A phenylalanine on a helix, with acidic residues close by, marked the site on the target, the protein archease from a Deltaproteobacteria bacterium. The binder was an 84-residue minibinder. All structures and effects here came from comparing computed models, not from measurement.

Target sequence: MGYRLRDHTADVAIEVWGKDLPELFSEAAVALFSVIGEIERVEAKEERRIEAEGQGLEGVLVSWLNELLFIHDVEGMLFSRFGVKEVGDRWLRGWARGEVFDPERHVVLTPVKAVTYHGLYVKEEDGLWWAQVILDV

Starting binder: MSIIELLSDDTIEKIARYKLIIVKFRLDALEEGGEDDDSENVQKRKEFYKKLYELLNGGKIEEAIEFRNPEHVEYIVYLLLRSQ

Here is the predicted structure of the unmutated complex.
């Protein structure tokens, strides 16, 4: 009797793009939390301020997503809106807005086990910024 | 009344095993590198997941399940029930 989620043989690749780095990083967060749940059911009631540090744009991106997962793990929050105020190859400052999980209103889809470095990139091409992040689910 | 008080011992044990799996993945990702180990934020995450791992692995299941906010317990219960 019982169930469990399958281990790390299942991956979800997210690819995002934006006109600049703040938009790119915000879309990556939207994608992450859209994998986790139905983001449209999450009200942006409470804000959390996020500071992340890393080496290079890819490192900062991973740190950004991991800080969000940390708050998700610690506070049981789901997020639906994100903003990045400052981002560079060493540091990010932003925010996320959402609410504590409510089993009456929220739908969870796929828990994310890890944000991986496999296939990770951030690049500027054809006047847009692009990123790929592979999630272990 | 806490939702944990409504749960069977079997369900509590399943929640604890699920949390242990997630915590192991979080810790493994942190140890693979890529993030700045000197970062205060990275150290905070590492310390939190290590403490949670110790509670789970040491058999302090109820303490581990409620290690911070009971809403996280409701989230895990939701995931377990959804898979049925």
């Amino acid at each position: 009797m019982g169930y469990r989620l399958r281990d790390h043989t299942a991956d979800v690749a997210i690819e995002v793009w934006g006109k600049d780095l703040p938009e790119l990083f915000s879309e990556a967060a939207v994608a992450l939390f859209s994998v986790i749940g139905e983001i449209e059911r999450v009200e942006a009631k409470e804000e959390r301020r996020i500071e992340a540090e890393g080496q290079g744009l890819e490192g900062v991106l991973v740190s950004w997503l991991n800080e969000l997962l940390f708050i998700h793990d610690v506070e049981g929050m789901l997020f639906s809106r994100f903003g990045v105020k400052e981002v560079g190859d060493r540091w990010l400052r932003g925010w996320a807005r959402g609410e504590v999980f409510d089993p009456e209103r929220h739908v969870v889809l796929t828990p994310v086990k890890a944000v991986t470095y496999h296939g990770l990139y951030v690049k500027e091409e054809d006047g847009l910024w692009w990123a790929q992040v592979i999630l272990d689910v | 009344m806490s939702i944990i008080e409504l749960l069977s011992d079997d369900t509590i044990e399943k929640i604890a095993r699920y949390k242990l799996i997630i915590v192991k993945f979080r810790l493994d990702a942190l140890e693979e590198g890529g993030e700045d180990d000197d970062s205060e934020n990275v150290q905070k995450r590492k310390e939190f997941y290590k403490k949670l791992y110790e509670l789970l692995n040491g058999g302090k299941i109820e303490e581990a399940i409620e290690f911070r906010n009971p809403e996280h317990v409701e989230y895990i219960v939701y995931l377990l029930l959804r898979s049925q």

That phenylalanine, the target's Phe70, lay against the binder's Arg45, Phe48 and Tyr49. Each step mutated the parent sequence, meaning the best design up to then. Mutated residues always belonged to the binder, and the partners they touched to the target.

## Step 1: Ile21 and Leu79

Glutamate went in place of Ile21, which had no steady contact from helix 1, and tryptophan in place of Leu79, which met Val108 and Pro111 from helix 4. Computed against the starting design, the outcome was positive for binding, and both mutations were kept.

Glu21 formed a salt bridge with Lys113, while Trp79 kept the leucine's partners and hydrogen-bonded to the Leu109 backbone. Either charge pairing or the larger ring could have helped.

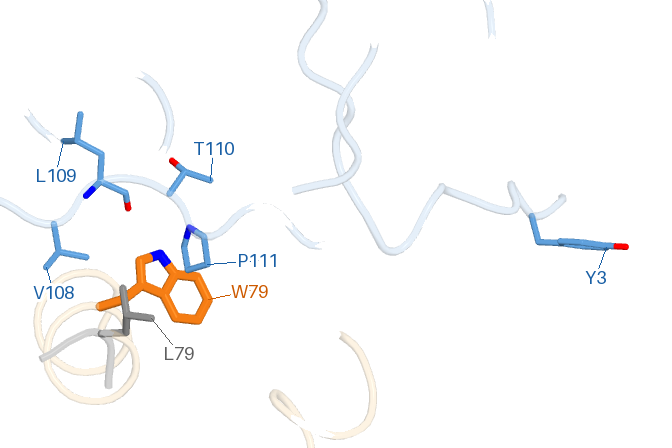
Tryptophan (orange) in place of Leu79 (gray), near target Val108, Leu109 and Pro111 (blue). In every panel, a dashed line is a polar contact in that particular model; the text follows the consensus of the predictions, so the two can differ.

## Step 2: Phe25, Asp36 and Glu71

This step put tyrosine in place of Phe25, tryptophan in place of Asp36 and aspartate in place of Glu71. Phe25 had touched Lys113, Ala114 and Asp136; Asp36, in a loop, Glu53 and Arg90; and Glu71, Val100. With these installed, the design was predicted to be an inferior binder and was dropped.

Tyr25 kept the same partners, Asp71 lost Val100, and Trp36 gave up the Arg90 salt bridge for Gln55, Glu58, Gly59 and Tyr117. The rearranged loop or the shorter acid may have been responsible.

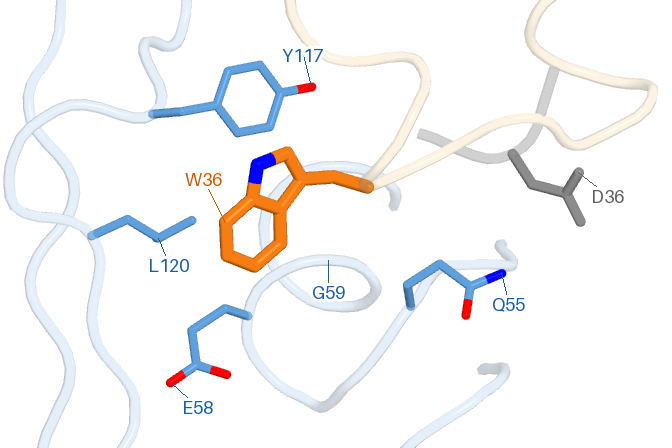
Tryptophan in place of Asp36, with the old binder laid onto the new pose, near target Gln55, Glu58 and Tyr117.

## Step 3: Arg45 and Asn69

Histidine went in place of Arg45, which had reached from helix 2 to Asn66 and Phe70 and salt-bridged Glu67, and serine in place of Asn69, a loop residue against Val74. With these mutations, predicted affinity increased, giving a new parent sequence.

His45 kept the packing and hydrogen-bonded to Glu67, so that salt bridge seemed dispensable. Ser69 hydrogen-bonded to the backbones of Val74 and Glu75, possibly anchoring its loop.

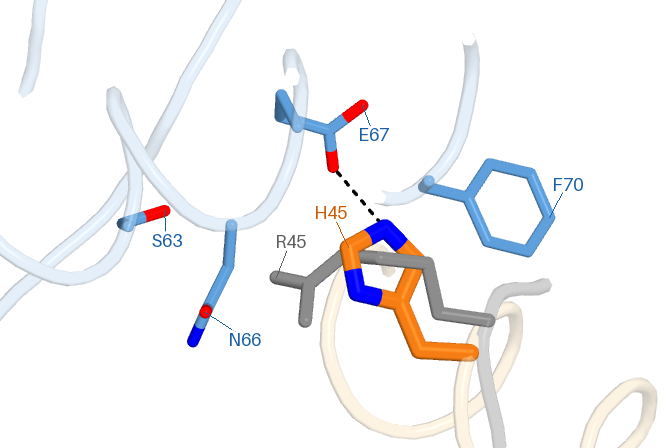
Histidine in place of Arg45, near target Asn66, Glu67 and Phe70.

## Step 4: Arg68, Glu74 and Tyr78

Serine went in place of Arg68, a loop residue salt-bridged to Asp73. Helix 4 took isoleucine in place of Glu74, which had touched Phe101, and threonine in place of Tyr78, which had touched Phe101 and Pro103. The variant's modelled grip was tighter than before, and all three were carried forward.

Ile74 covered Phe101 and Pro103, Thr78 met Phe101 and Val108, and Ser68 only grazed Asp73. Isoleucine plausibly suited this hydrophobic patch better than an acid, though it was not tested alone.

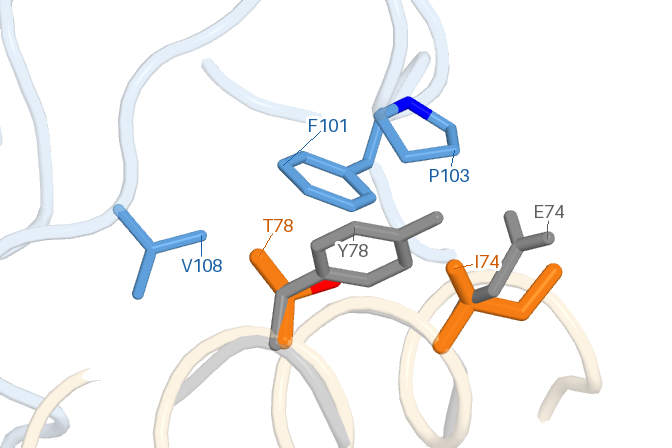
Threonine in place of Tyr78 and isoleucine in place of Glu74, near target Phe101, Pro103 and Val108.

## Step 5: Tyr49 and Tyr75

Lysine went in place of Tyr49, which had rested on Phe70 and hydrogen-bonded to Asp73, and aspartate in place of Tyr75, which had nestled among the target's Ile36, His72, Phe101, Val108 and Pro111. In summary, the prediction was a large setback, and the parent sequence stood.

The binder could not be placed reliably, leaving its new contacts unknown. Trading aromatic rings for charges on largely nonpolar surfaces was the likely cost.

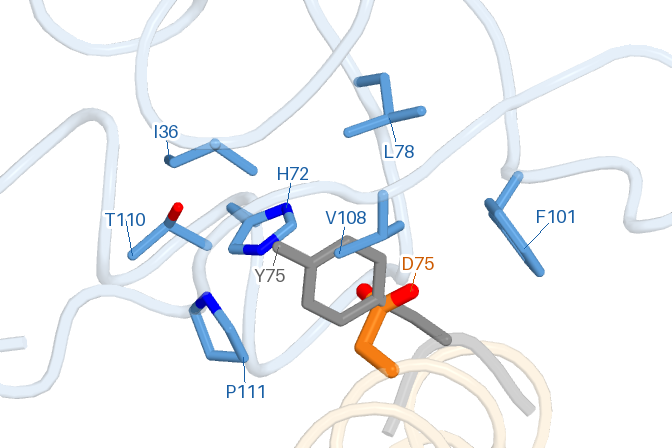
Aspartate in place of Tyr75, near target Ile36, His72, Phe101 and Val108.

## Step 6: Ser39 and His72

Threonine went in place of Ser39, a loop residue that had brushed Glu53, and alanine in place of the binder's His72, which had leaned on the target's His72 and Asp73. The sequence containing both was predicted to bind more tightly and became the parent sequence.

Thr39 settled against Glu53, while Ala72 only skimmed the target from His72 to Gly76. Elsewhere, binder Ile22 reached Lys113 and binder Asp37 bonded to the Gln55 backbone. Threonine's extra methyl group or relief of crowding by alanine may have helped.

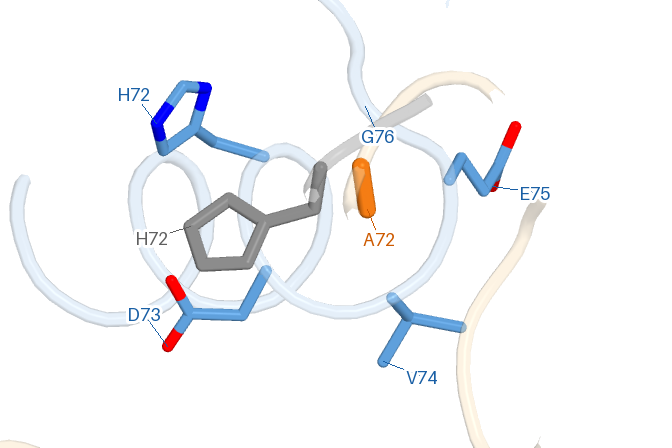
Alanine in place of binder His72, facing target His72 through Gly76.

## Step 7: Gly33 and Asn41

Serine went in place of both Gly33, which had hardly reached Tyr117, and Asn41, which had hydrogen-bonded to Glu67 and the Glu51 backbone. Computed against the parent sequence, the outcome was about flat for binding, and neither was kept.

Ser33 remained marginal and Ser41 held only the Glu67 bond, suggesting that the Glu51 bond mattered little.

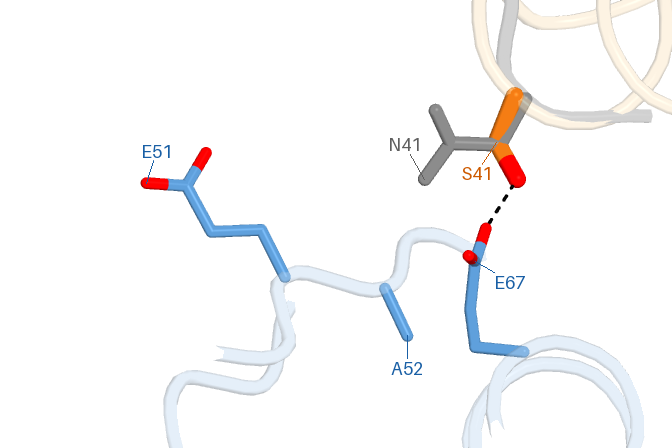
Serine in place of Asn41, near target Glu51, Ala52 and Glu67.

## Step 8: Ala29 and Gly33

Helix 1 took serine in place of Ala29, which had lightly touched Ala114, Val115 and Tyr117, and in place of Gly33, beside Tyr117. With both installed, the design was modelled as a roughly equivalent binder and was set aside.

Ser29 hydrogen-bonded to the Val115 backbone, but the binder's loop lost contacts with Gln55, perhaps cancelling the gain.

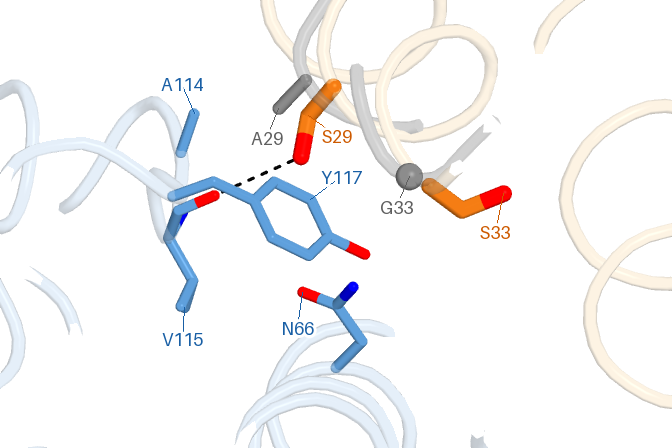
Serines in place of Ala29 and Gly33, near target Ala114, Val115 and Tyr117.

## Step 9: Glu47 and Ile74

Lysine went in place of Glu47, on helix 2 with no lasting contact, and arginine in place of Ile74, on Phe101 and Pro103. Predicted affinity more or less stayed put, as did the parent sequence.

Lys47 found no steady partner, and Arg74 kept both of isoleucine's, probably through its hydrocarbon stem. Position 74 therefore seemed not to demand a strictly nonpolar residue.

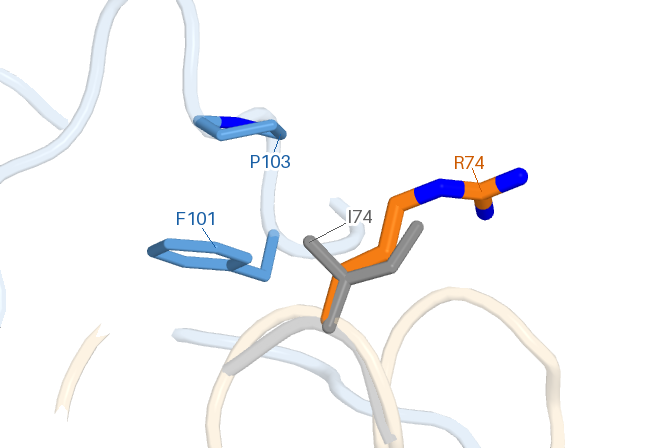
Arginine in place of Ile74, near target Phe101 and Pro103.

## Step 10: Leu30 and Asp36

Phenylalanine went in place of Leu30, which had grazed Asn66 from helix 1, and threonine in place of Asp36, by then against Gln55. The variant's expected grip was no clearly tighter or looser than before, so neither mutation was retained.

Phe30 still scarcely met Asn66, so its ring apparently added little. Thr36 gained a hydrogen bond to Gln55 through its backbone, without evident benefit.

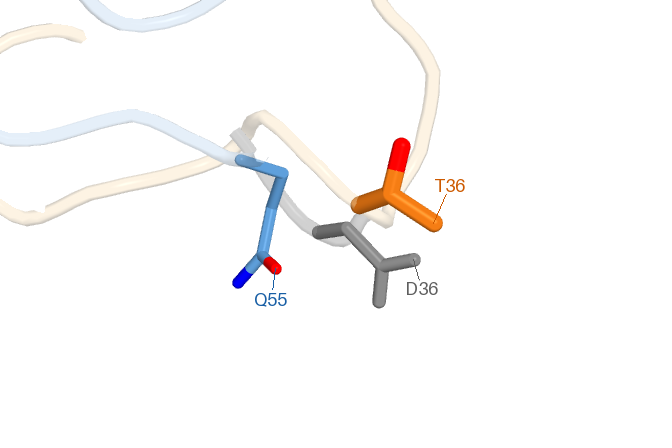
Threonine in place of Asp36, beside target Gln55.

## Step 11: Asp37 and Ala72

Glutamate went in place of Asp37, a loop residue bonded to the Gln55 backbone, and valine in place of Ala72, which had skimmed target residues 72 to 76. The prediction amounted to a neutral change, and the parent sequence remained.

Glu37 kept the bond and added Gly54, while Val72 pressed on Asp73 and Gly76. Extra bulk at these positions seemed to earn nothing.

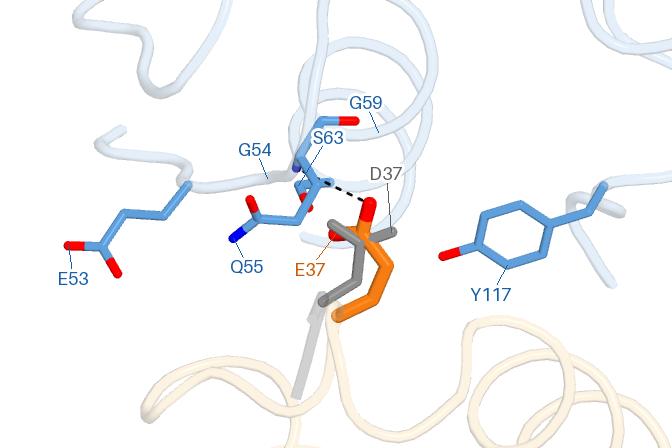
Glutamate in place of Asp37, near target Gly54 and Gln55.

## Step 12: Ser68 and Tyr75

Alanine went in place of Ser68, by then against Val74, and tryptophan in place of Tyr75, which had hydrogen-bonded to the Ile36 backbone within its pocket. The sequence containing them bound more loosely in the prediction and was dropped.

Both new residues kept the old packing partners, but Trp75 lacked the Ile36 bond. Losing either the tyrosine's or the serine's hydroxyl might have mattered.

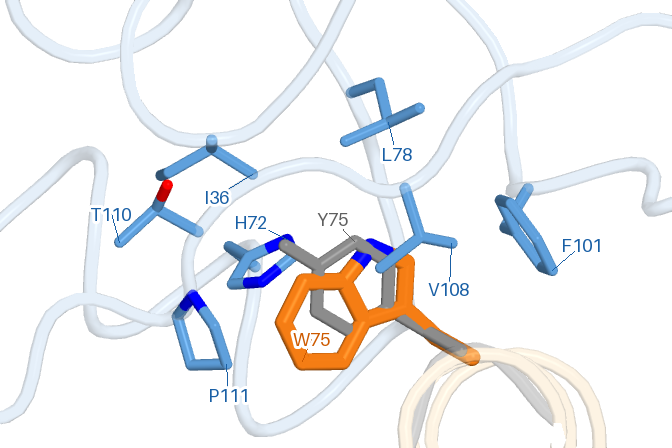
Tryptophan in place of Tyr75, near target Ile36, His72, Phe101 and Pro111.

## Step 13: Tyr18 and Glu71

Phenylalanine went in place of Tyr18, which had met Pro111 from helix 1, and leucine in place of Glu71, which had met Val100 from helix 4. The computed outcome against the parent sequence was negative for binding, and both were discarded.

Each kept its partner and Phe18 added Lys113, while binder Ile22 lost Lys113 and binder Ser68 lost Val74. These small shifts did not clearly explain the result.

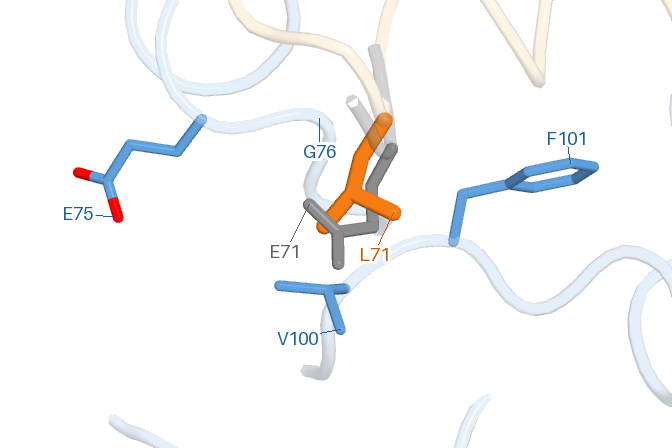
Leucine in place of Glu71, near target Glu75, Val100 and Phe101.

## Step 14: Glu71 and Tyr75

Arginine went in place of Glu71, next to Val100, and tryptophan in place of Tyr75, in the Ile36 pocket. With these installed, the design was predicted to be an about equivalent binder and was not adopted.

Arg71 salt-bridged the target's Glu75, though close to its like-charged Arg48. Trp75 gained Leu78 but lost Pro111 and the Ile36 bond. Either the salt bridge offset a cost of tryptophan, or tryptophan cost little and Ala68 had hurt in step 12.

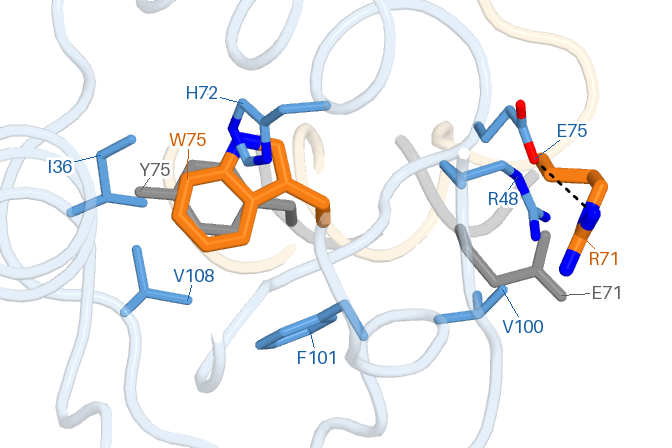
Tryptophan in place of Tyr75 and arginine in place of Glu71, near target Ile36, Arg48 and Glu75.

## Step 15: Tyr49 and Ser69

Methionine went in place of Tyr49, the partner of Phe70 and Asp73, and phenylalanine in place of Ser69, which had bonded to the Val74 and Glu75 backbones. With this pair, predicted affinity decreased sharply, and the parent sequence stood.

No dependable model of the complex emerged. Methionine lacked tyrosine's ring and hydroxyl, and phenylalanine may have crowded a close backbone approach; either could have been to blame.

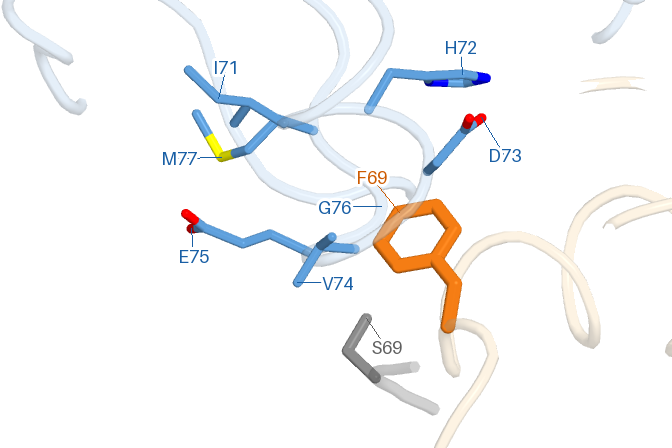
Phenylalanine in place of Ser69, laid onto the earlier design's pose, near target Val74, Glu75 and Gly76.

## Step 16: Glu5, Ala29 and Gly33

Aspartate went in place of Glu5, a loop residue without a steady partner, and serine in place of both Ala29 and Gly33, which had brushed the surface around Tyr117. The variant's modelled grip was much as before, and it was not kept.

Asp5 stayed uninvolved. As in step 8, Ser29 bonded to the Val115 backbone while binder Asp36 and Asp37 lost Gln55 contacts, apparently an even trade.

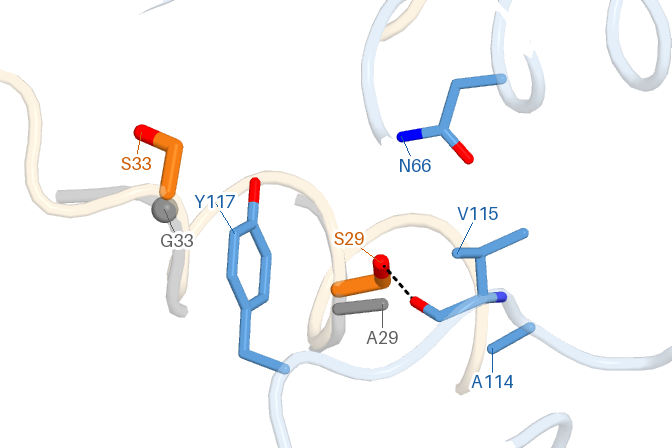
Serines in place of Ala29 and Gly33, near target Asn66, Val115 and Tyr117.

## What the target favored

The best design came from step 6, carried the mutations of steps 1, 3, 4 and 6, and was predicted to bind far better than the start.

Final binder: MSIIELLSDDTIEKIARYKLEIVKFRLDALEEGGEDDDTENVQKHKEFYKKLYELLNGGKIEEAIEFSSPEAVIYIVTWLLRSQ

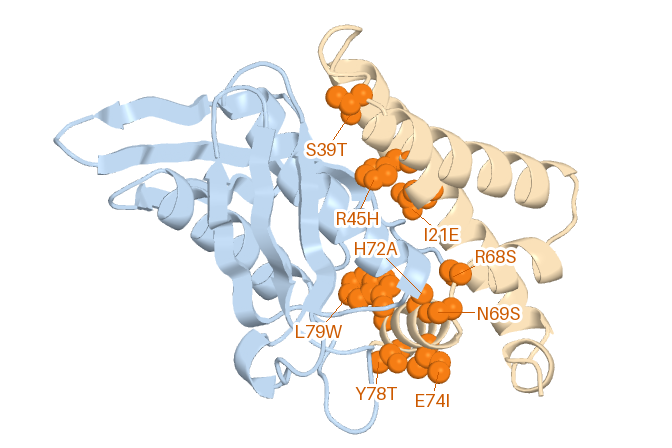
The final complex, with the target pale blue, the binder pale orange and side chains that differed from the start as orange spheres.

The predictions favored an aromatic center: binder His45, Phe48 and Tyr49 around the target's Phe70, and binder Tyr75 in the pocket between Ile36 and Phe101. Nearby, binder Ile74, Thr78 and Trp79 covered the target's nonpolar patch from Phe101 to Pro111. The favored design also had an acid at position 21 facing Lys113, a serine at 69 bonding to target backbone, and small residues at 68 and 72. Because mutations came in groups, none earned individual credit.

The changes most worth avoiding were the pairs that replaced Tyr49 while adding charge at 75 or bulk at 69. Both variants with aspartate or leucine at 71 were also predicted to bind more weakly, whereas extra hydrogen bonds at the edge of the site, from binder positions 29 and 36, brought no predicted gain.